Student: The target is an N-acetyltransferase from Eubacteriales, possibly a single domain of it. The site spans helices, strands and loops, with both hydrophobic and charged side chains.

The target sequence is: MYEHIRIETERLVIGNFTNADIIQLHMIMNNEAIMKYVPFAKERTLEECQELMKRILNRYKESTISNFKGFLLLVVAKDNNECVGFVGLFPLTYDTTENELFYGLFEEHYGKGYATEIGKAIIEYGFKNMNINKIVATVNKDNEVSKRVLDKMGMCFEYEIEDEEDSSYDGELMYSIKSIG

The starting design, a 63-residue minibinder, is: MVSWRPLYELYSSAFKYDLEEVKEESKDLSESKLKFLVFYEKKIGGRKELLEIFKEQLEKVRQ

Predicted starting complex, target first:
């Protein structure tokens, strides 16, 4: 259902990964800043990343309106066709009625307003093209840059996730944005 | 900014894990990460050996 996503912003194109993007996927999966918090991450070869690419592409096909499985999209700069990073929407793990925004940029593309531009674009796509009414994001409370980016996207702080002993998101802040109805 | 949990879901679905490596590496995981891993395997992943490793380690960290 989500095999033909193309979102154009002022400076960026956001769209599906294809098999031609294996080098970009490999760069993302071996980027220290992106992967350092992912449990059991280690260096992966291009060949190993081909299996991950297959999984990403299958999620585009397998998702339906009633069973959204999430997607990861590639972000490319228009002016030089460089990969800037990625963005996605995934069902929130502990409450699949909610959809979580996630993104990552390569360090050389920080400080350009790209994260805000990407976030606004994917939020609009979610509201208009997916007919979802709310998008959430979580962020470490010490990550001042990301908190400011979420605010610039128009997301509002909701609460700190640490008052429940078994919360899988302890020590993070919940942000949300709702569709204007 | 990267929320690691969606990346973990994609990553863990594509790669096979060595149970001895997972057991050893789980000793360095925070309580927050272990809570997520237990929840994930219970509700989504369904890999019983991983679930037991994470449950045991979560219990140890909470002591």
């Amino acid at each position: 259902m989500y095999e033909h996503i193309r979102i154009e912003t002022e400076r960026l194109v956001i769209g599906n990964f294809t098999n031609a993007d294996i080098i970009q996927l490999h760069m993302i999966m071996n980027n220290e800043a992106i992967m350092k918090y992912v449990p059991f991450a280690k260096e992966r070869t291009l060949e190993e990343c081909q299996e991950l690419m297959k999984r990403i592409l299958n999620r585009y096909k397998e998702s339906t309106i009633s069973n959204f499985k999430g997607f990861l999209l590639l972000v490319v700069a228009k002016d030089n066709n460089e990969c800037v990073g990625f963005v996605g929407l995934f069902p929130l793990t502990y409450d699949t009625t909610e959809n979580e925004l996630f993104y990552g940029l390569f360090e050389e593309h920080y400080g350009k307003g790209y994260a805000t531009e990407i976030g606004k674009a994917i939020i609009e796509y979610g509201f208009k093209n997916m007919n979802i009414n709310k998008i959430v994001a979580t962020v470490n409370k010490d990550n001042e840059v990301s908190k400011r980016v979420l605010d610039k996207m128009g997301m509002c702080f909701e609460y700190e996730i640490e008052d429940e002993e078994d919360s899988s998101y302890d020590g993070e802040l919940m942000y949300s944005i709702k569709s204007i109805g | 900014m990267v929320s690691w949990r969606p990346l973990y879901e994609l990553y863990s679905s594509a790669f096979k894990y060595d149970l001895e490596e997972v057991k050893e590496e789980s000793k360095d995981l925070s309580e927050s990460k272990l809570k997520f891993l237990v929840f994930y395997e219970k509700k989504i992943g369904g890999r019983k050996e991983l679930l037991e490793i994470f449950k045991e380690q979560l219990e140890k960290v909470r002591q």

Tutor: The structures and binding effects we discuss are all computed, so treat them as plausible guesses rather than measurements.

Student: How do V2N and S13E affect the thermodynamic favourability of binding?

Tutor: It is predicted to go up, and this variant becomes the baseline. The binder's Val2 touches the target's Tyr103, whereas Asn2 hydrogen-bonds to the target backbone at Leu101, Tyr103 and Thr138. Glu13 keeps serine's backbone bond to target Arg55 and adds a salt bridge to Arg59. Both plausibly supply partners for polar groups, so neither earns sole credit.

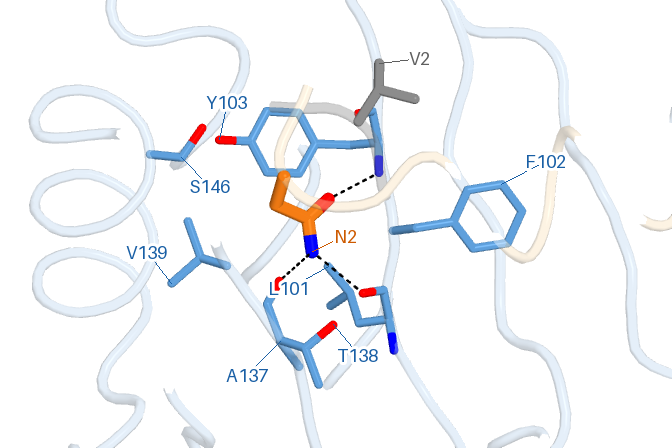
V2N near target Leu101, Tyr103 and Thr138, with the old side chain gray, the new one orange and target residues blue. In every panel, a dashed line is a polar contact in that particular model; the discussion ignores those that don't recur across predictions.

Student: What's the binding outcome of L7A with R62A?

Tutor: A large predicted reduction, with no reliable placement of the binder. In its first helix, Leu7 rests against target Met35 and Val38, while Arg62 only grazes target Glu165. Losing leucine's hydrophobic bulk seems the likelier cause, though the substitutions aren't separated.

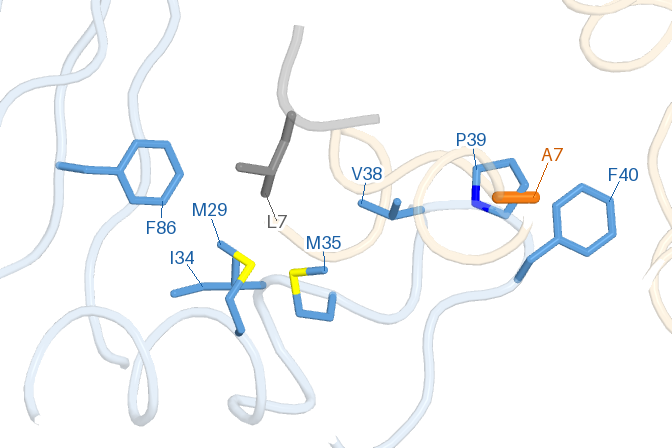
L7A, laid onto the baseline pose, near target Met35, Val38 and Phe86.

Student: Does binding get worse or better with R5K, Y11M and L29F?

Tutor: Better, the prediction says, and all three carry forward. Lys5 retains arginine's salt bridge to target Glu172. Met11 gives up tyrosine's hydrogen bonds to target Lys42 and Arg44 and settles among Met29, Met35 and Val38. Phe29 covers target Pro39 as well as the Phe40 that leucine reaches. Closer hydrophobic fit may outweigh the lost bonds.

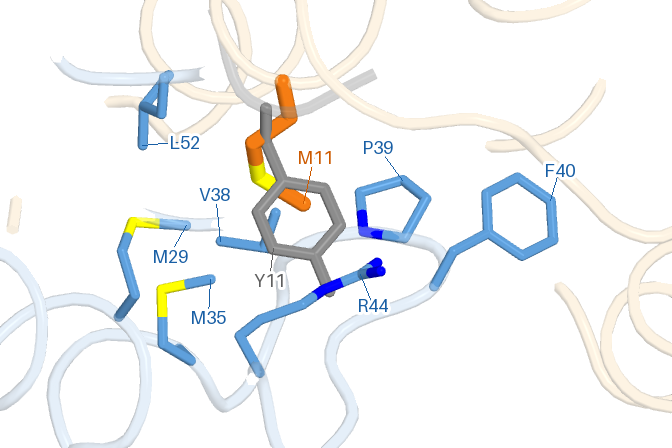
Y11M among target Met29, Met35, Val38 and Arg44.

Student: What happens to favourability with K5R, F15R and K35P?

Tutor: It drops sharply in the prediction, leaving no dependable pose. Arg5 is tolerated in earlier designs, so suspicion falls on the others. F15R puts a charge where phenylalanine lies against target Met29, Arg44 and Leu52. K35P removes a lysine bonded to target Ser167 and may disrupt the binder's third helix.

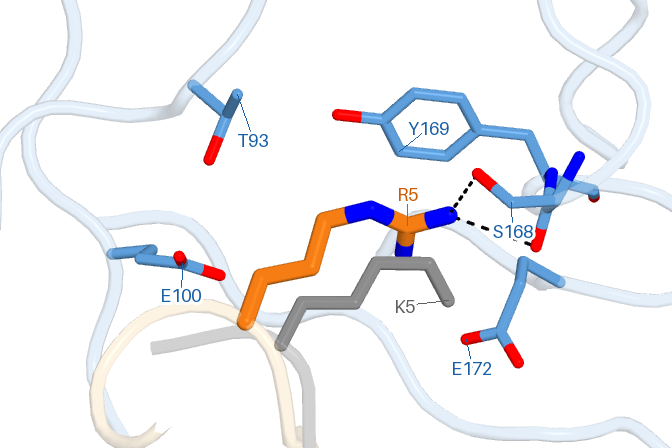
K5R near target Tyr169 and Glu172.

Student: What outcome follows from M11Y, F29L and F39H?

Tutor: A predicted reduction in binding. Tyr11 recovers its hydrogen bonds but loses target Val38, and Leu29 lets go of target Pro39. Phe39 spans target Thr93, Tyr94, Asp166 and Ser168, while the smaller, more polar His39 keeps only Tyr94. With that substitution included, the cost of the reversions is uncertain.

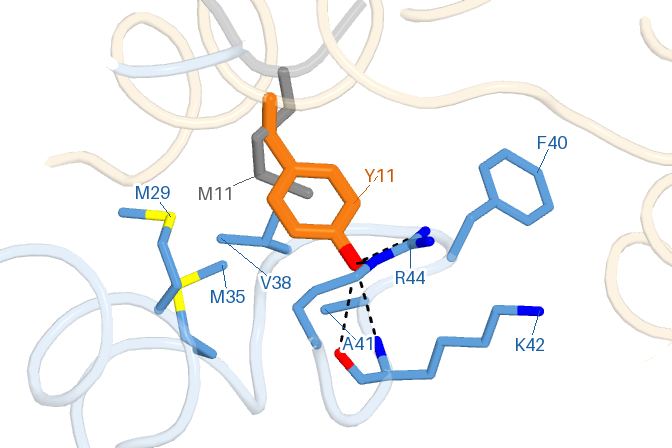
M11Y beside target Met35, Lys42 and Arg44.

Student: Is binding worse or better with S3N, K5Y and L37N?

Tutor: Much worse, as modelled. Asn3 gains hydrogen bonds to target Glu100 and Thr138, where serine makes little contact. But Tyr5 trades the salt bridge with target Glu172 for a hydrogen bond, and Asn37 loses leucine's contact with target Phe40. The new bonds apparently cannot repay the lost charge pairing and packing.

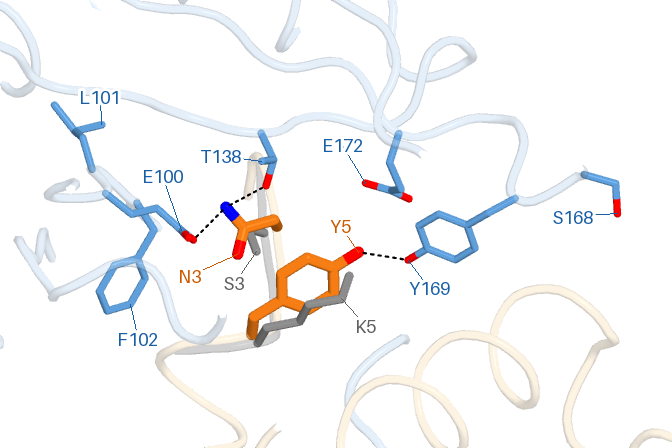
K5Y and S3N near target Glu100, Thr138 and Glu172.

Student: How does favourability respond to M1A, M11R and E25Q?

Tutor: It is expected to fall steeply, and no trustworthy pose emerges. Alanine lacks the reach of the binder's Met1, which touches target Phe86, Tyr103 and Gly104. Arg11 brings charge to a hydrophobic patch, and Gln25 alters a neighbour of target Phe40. Any of these could contribute.

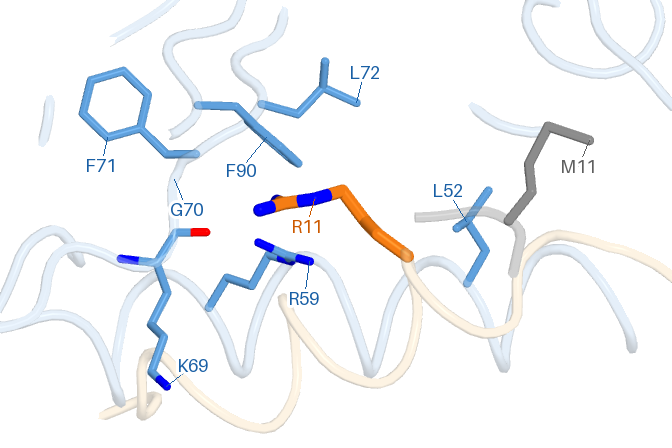
M11R, laid onto the baseline pose, with target Leu52, Arg59, Leu72 and Phe90.

Student: What's the result for binding of N2Y with F15W?

Tutor: A computed reduction. Tyr2 turns toward target Ile34, abandoning asparagine's bonds to the strand backbones, and the binder's Met1 loses its packing. Trp15 keeps phenylalanine's partners and adds a bond to the backbone of target Glu48. That suggests trouble at the binder's N-terminus, without proving it.

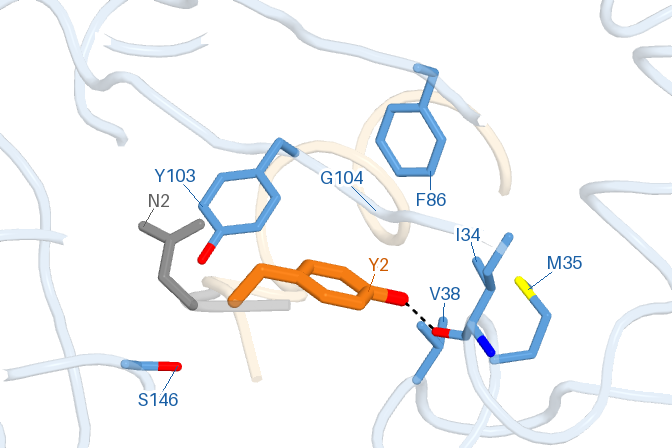
N2Y near target Ile34, Tyr103 and Gly104.

Student: Can you tell me whether K5M, L10F and F39H make binding worse or better?

Tutor: Far worse, by prediction. Met5 still touches target Glu172 but cannot pair with its charge, and His39 loses target Tyr94 and Ser168. Phe10 keeps leucine's contacts with target Ile56, Arg59, Leu72 and Phe90 and adds Phe71, so extra contact is no guarantee of improvement.

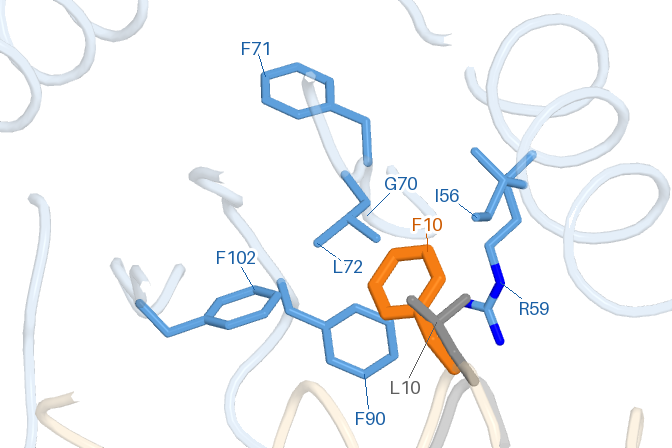
L10F among target Ile56, Arg59, Phe71, Leu72 and Phe90.

Student: How is favourability affected by P6I and F29Y?

Tutor: It goes down greatly in the prediction. Ile6 keeps proline's contacts with target Phe90 and Phe102 but loses Glu100, and the binder's Met1 loses its bond to target Asn143. Tyr29 has the same partners as phenylalanine. These modest changes don't explain so large a drop.

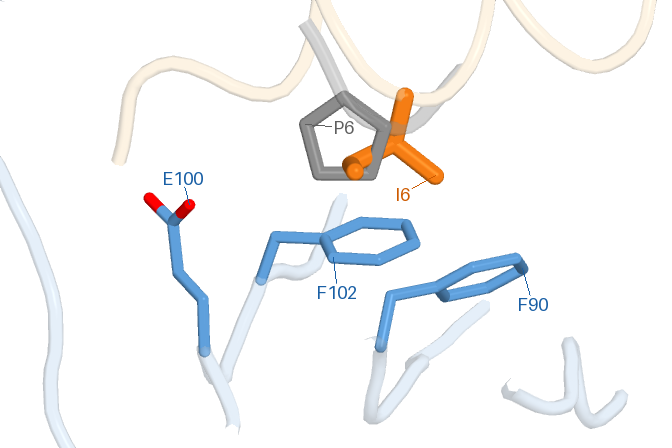
P6I beside target Phe90, Glu100 and Phe102.

Student: What's the binding outcome of Y17F, Y40F and G45A?

Tutor: A predicted improvement, making this the baseline. Phe17 lies against target Phe40, as tyrosine does, while binder positions 40 and 45 have no lasting target contact before or after. The binder's Glu9 swaps target Thr93 for Phe90 and a salt bridge with Arg59. Alanine may steady the third helix, but the substituted residues' contacts offer no clear explanation.

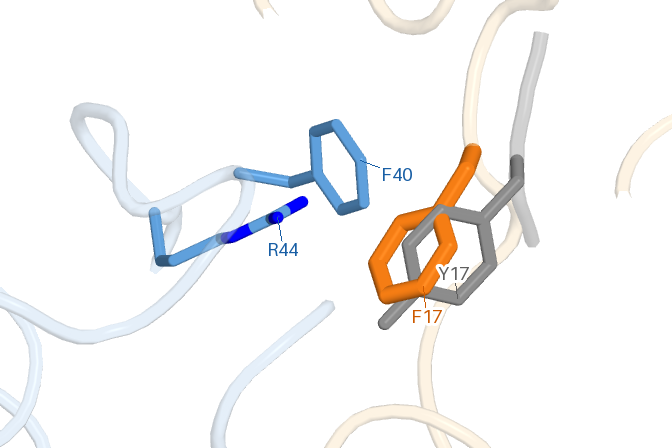
Y17F near target Phe40 and Arg44.

Student: Do M1I, W4V and L10Y leave binding worse or better?

Tutor: Much worse is the expectation, with no convincing bound arrangement. Valine probably cannot cover target Tyr37, Val38 and Pro39 as Trp4 does. Tyr10 brings bulk and a hydroxyl to a largely hydrophobic pocket, and Ile1 replaces a flexible side chain with a branched one. Their separate effects are unknown.

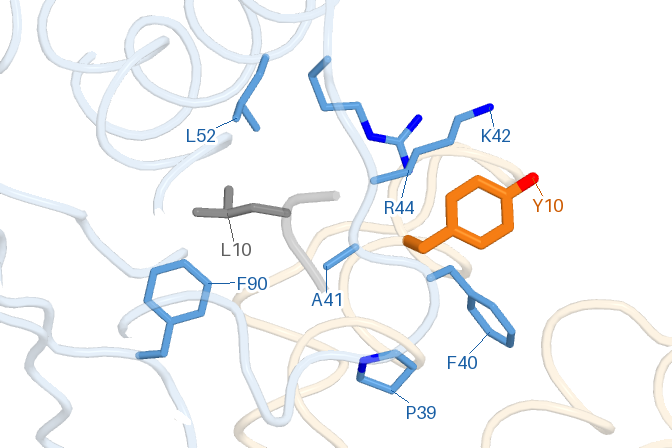
L10Y, laid onto the baseline pose, with target Phe40, Arg44, Leu52 and Phe90.

Student: What do E9A and M11L do to favourability?

Tutor: It is predicted to go down. Ala9 forfeits glutamate's salt bridge to target Arg59 and its contact with Phe90. Leu11 keeps target Met29 but exchanges Met35 and Val38 for Leu52. Either the missing charge or the altered shape could be responsible.

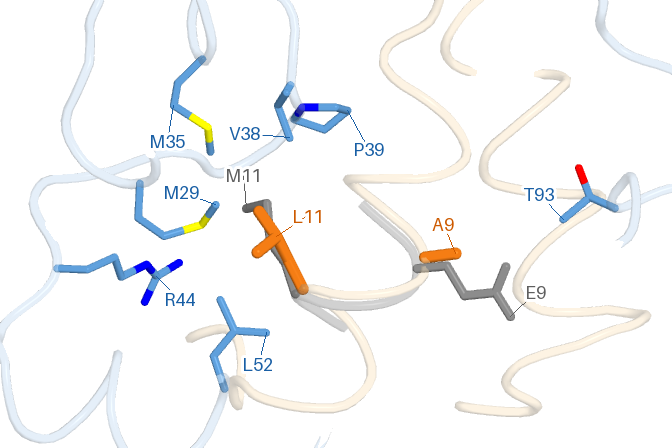
M11L and E9A with target Met29, Met35, Leu52 and Thr93.

Student: And the outcome of M11R with K35R?

Tutor: A large reduction in modelled binding. Arg11 bonds to the backbone of target Phe40, but loses Met29 and Val38 and sits near the target's Arg44, where like charges presumably repel. Arg35 touches target Ser168 in place of lysine's salt bridge to Asp170, so keeping a charge needn't keep its partner.

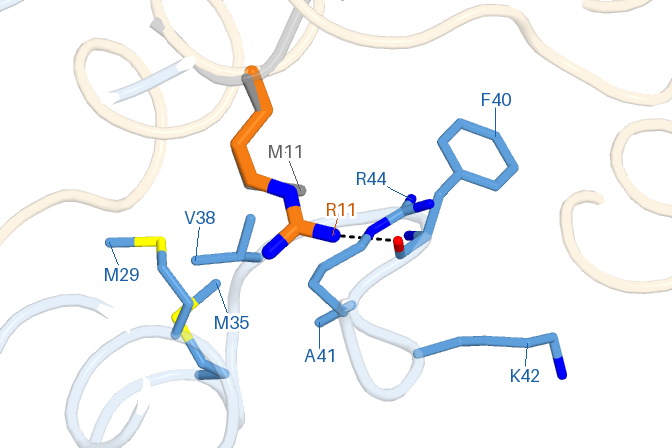
M11R near target Met35, Phe40 and Arg44.

Student: Does the E21L, V22I and L37E variant bind worse or better?

Tutor: Far worse, going by the prediction, which cannot place it with confidence. Leu21 cannot form glutamate's salt bridge to target Lys42. Ile22 adds bulk where valine meets target Phe40, and Glu37 puts charge where leucine skims target Pro39. All are possible causes.

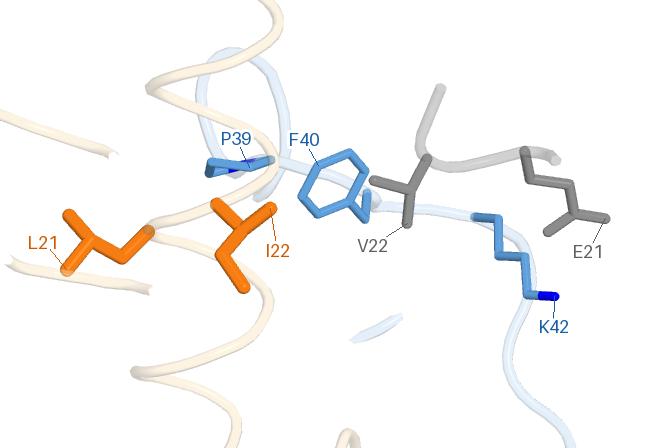
E21L and V22I, laid onto the baseline pose, near target Pro39, Phe40 and Lys42.

Student: How does favourability change with M1F, V22I and L37F?

Tutor: Computed favourability falls a long way. Phe1 gains target Val38 and loses Gly104, Ile22 stays on target Phe40, and Phe37 now presses against target Pro39 and Phe40. Meanwhile the binder's Tyr8 and Phe29 lose target Pro39, and its Lys33 loses a bond to target Tyr37. The added bulk may displace these neighbours.

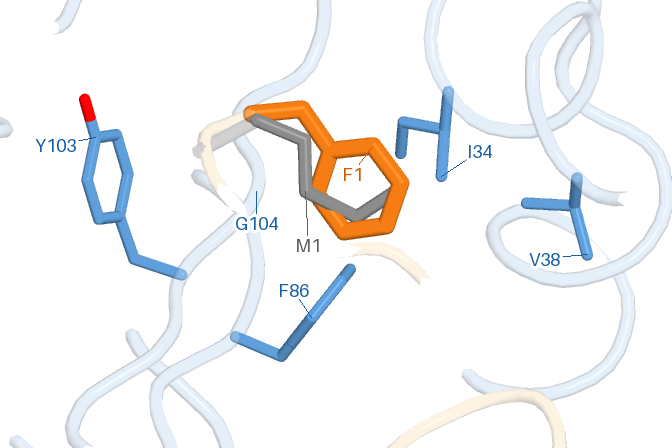
M1F among target Val38, Phe86 and Tyr103.

Student: What binding outcome comes with L10A, F29L and L37V?

Tutor: A large predicted reduction. Ala10 retains only target Phe90 from leucine's pocket, Leu29 loses target Pro39, and Val37, like the leucine it replaces, makes only glancing contact. All three side chains shrink, which probably leaves the interface underfilled.

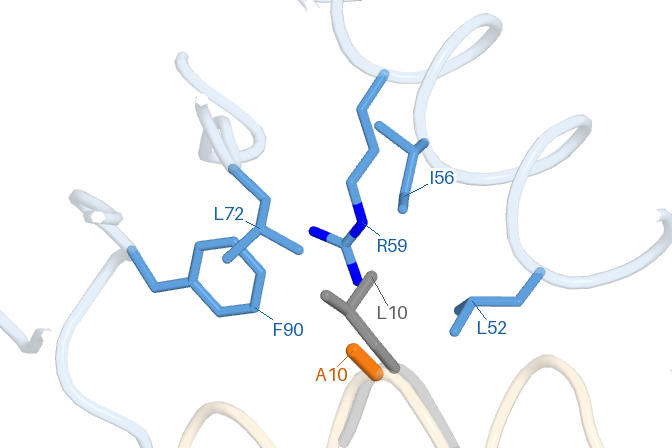
L10A near target Ile56, Arg59, Leu72 and Phe90.

Student: Is binding worse or better with L7Y, E13D and S32G?

Tutor: Much worse, as computed, and the pose is uncertain. Tyr7 may be too large for leucine's place beside target Met35. The shorter Asp13 may miss target Arg59, and glycine could loosen the helix where Ser32 bonds to the backbone of target Asp170.

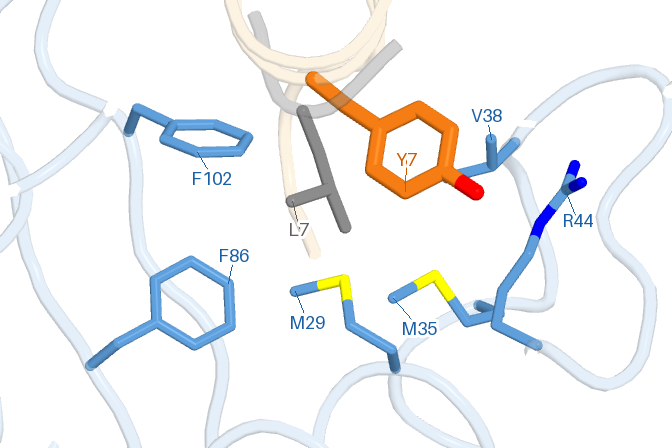
L7Y near target Met35, Val38 and Phe86.

Student: Which design comes out best overall?

Tutor: The baseline carrying V2N, R5K, Y11M, S13E, Y17F, L29F, Y40F and G45A. It is predicted to bind far better than the start, with a confidently modelled interface.

Its sequence is: MNSWKPLYELMSEAFKFDLEEVKEESKDFSESKLKFLVFFEKKIAGRKELLEIFKEQLEKVRQ

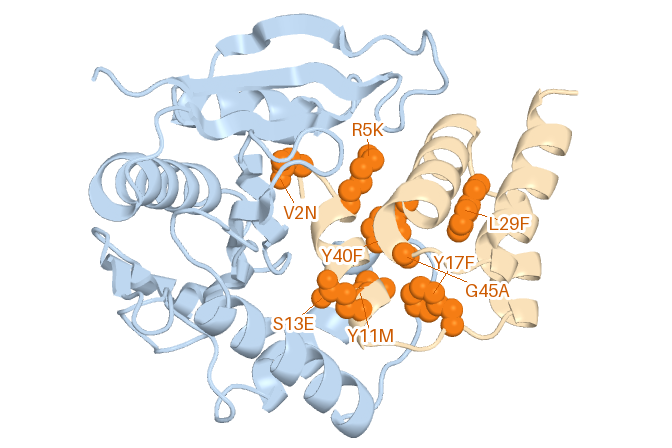
The whole final complex, with the target pale blue, the binder pale orange and side chains that differ from the start as orange spheres.

Student: What does this target want from a binder?

Tutor: The predictions favour an interface built around the binder's N-terminus and first helix, though grouped substitutions make each preference an inference. Flexible Met1 lies on the target's strands, and Asn2 offers a small amide to their backbone. Pro6, Leu7, Leu10 and Met11 supply hydrophobic side chains of moderate size, flanked by aromatic Trp4 and Phe15.

Farther along, they favour aromatic rings, with the binder's Phe17 and Phe29 around target Phe40, and its Phe39 against target Thr93 and Tyr94. They also favour matched charges: binder Lys5 and Lys35 with target Glu172 and Asp170, binder Glu9 and Glu13 with target Arg59, and binder Glu21 with target Lys42.

They disfavour variants that lose those salt bridges, put arginine at binder positions 11 or 15 near target Arg44, shrink or enlarge the leucines at 7 and 10, or change the size or polarity of the binder's Leu37.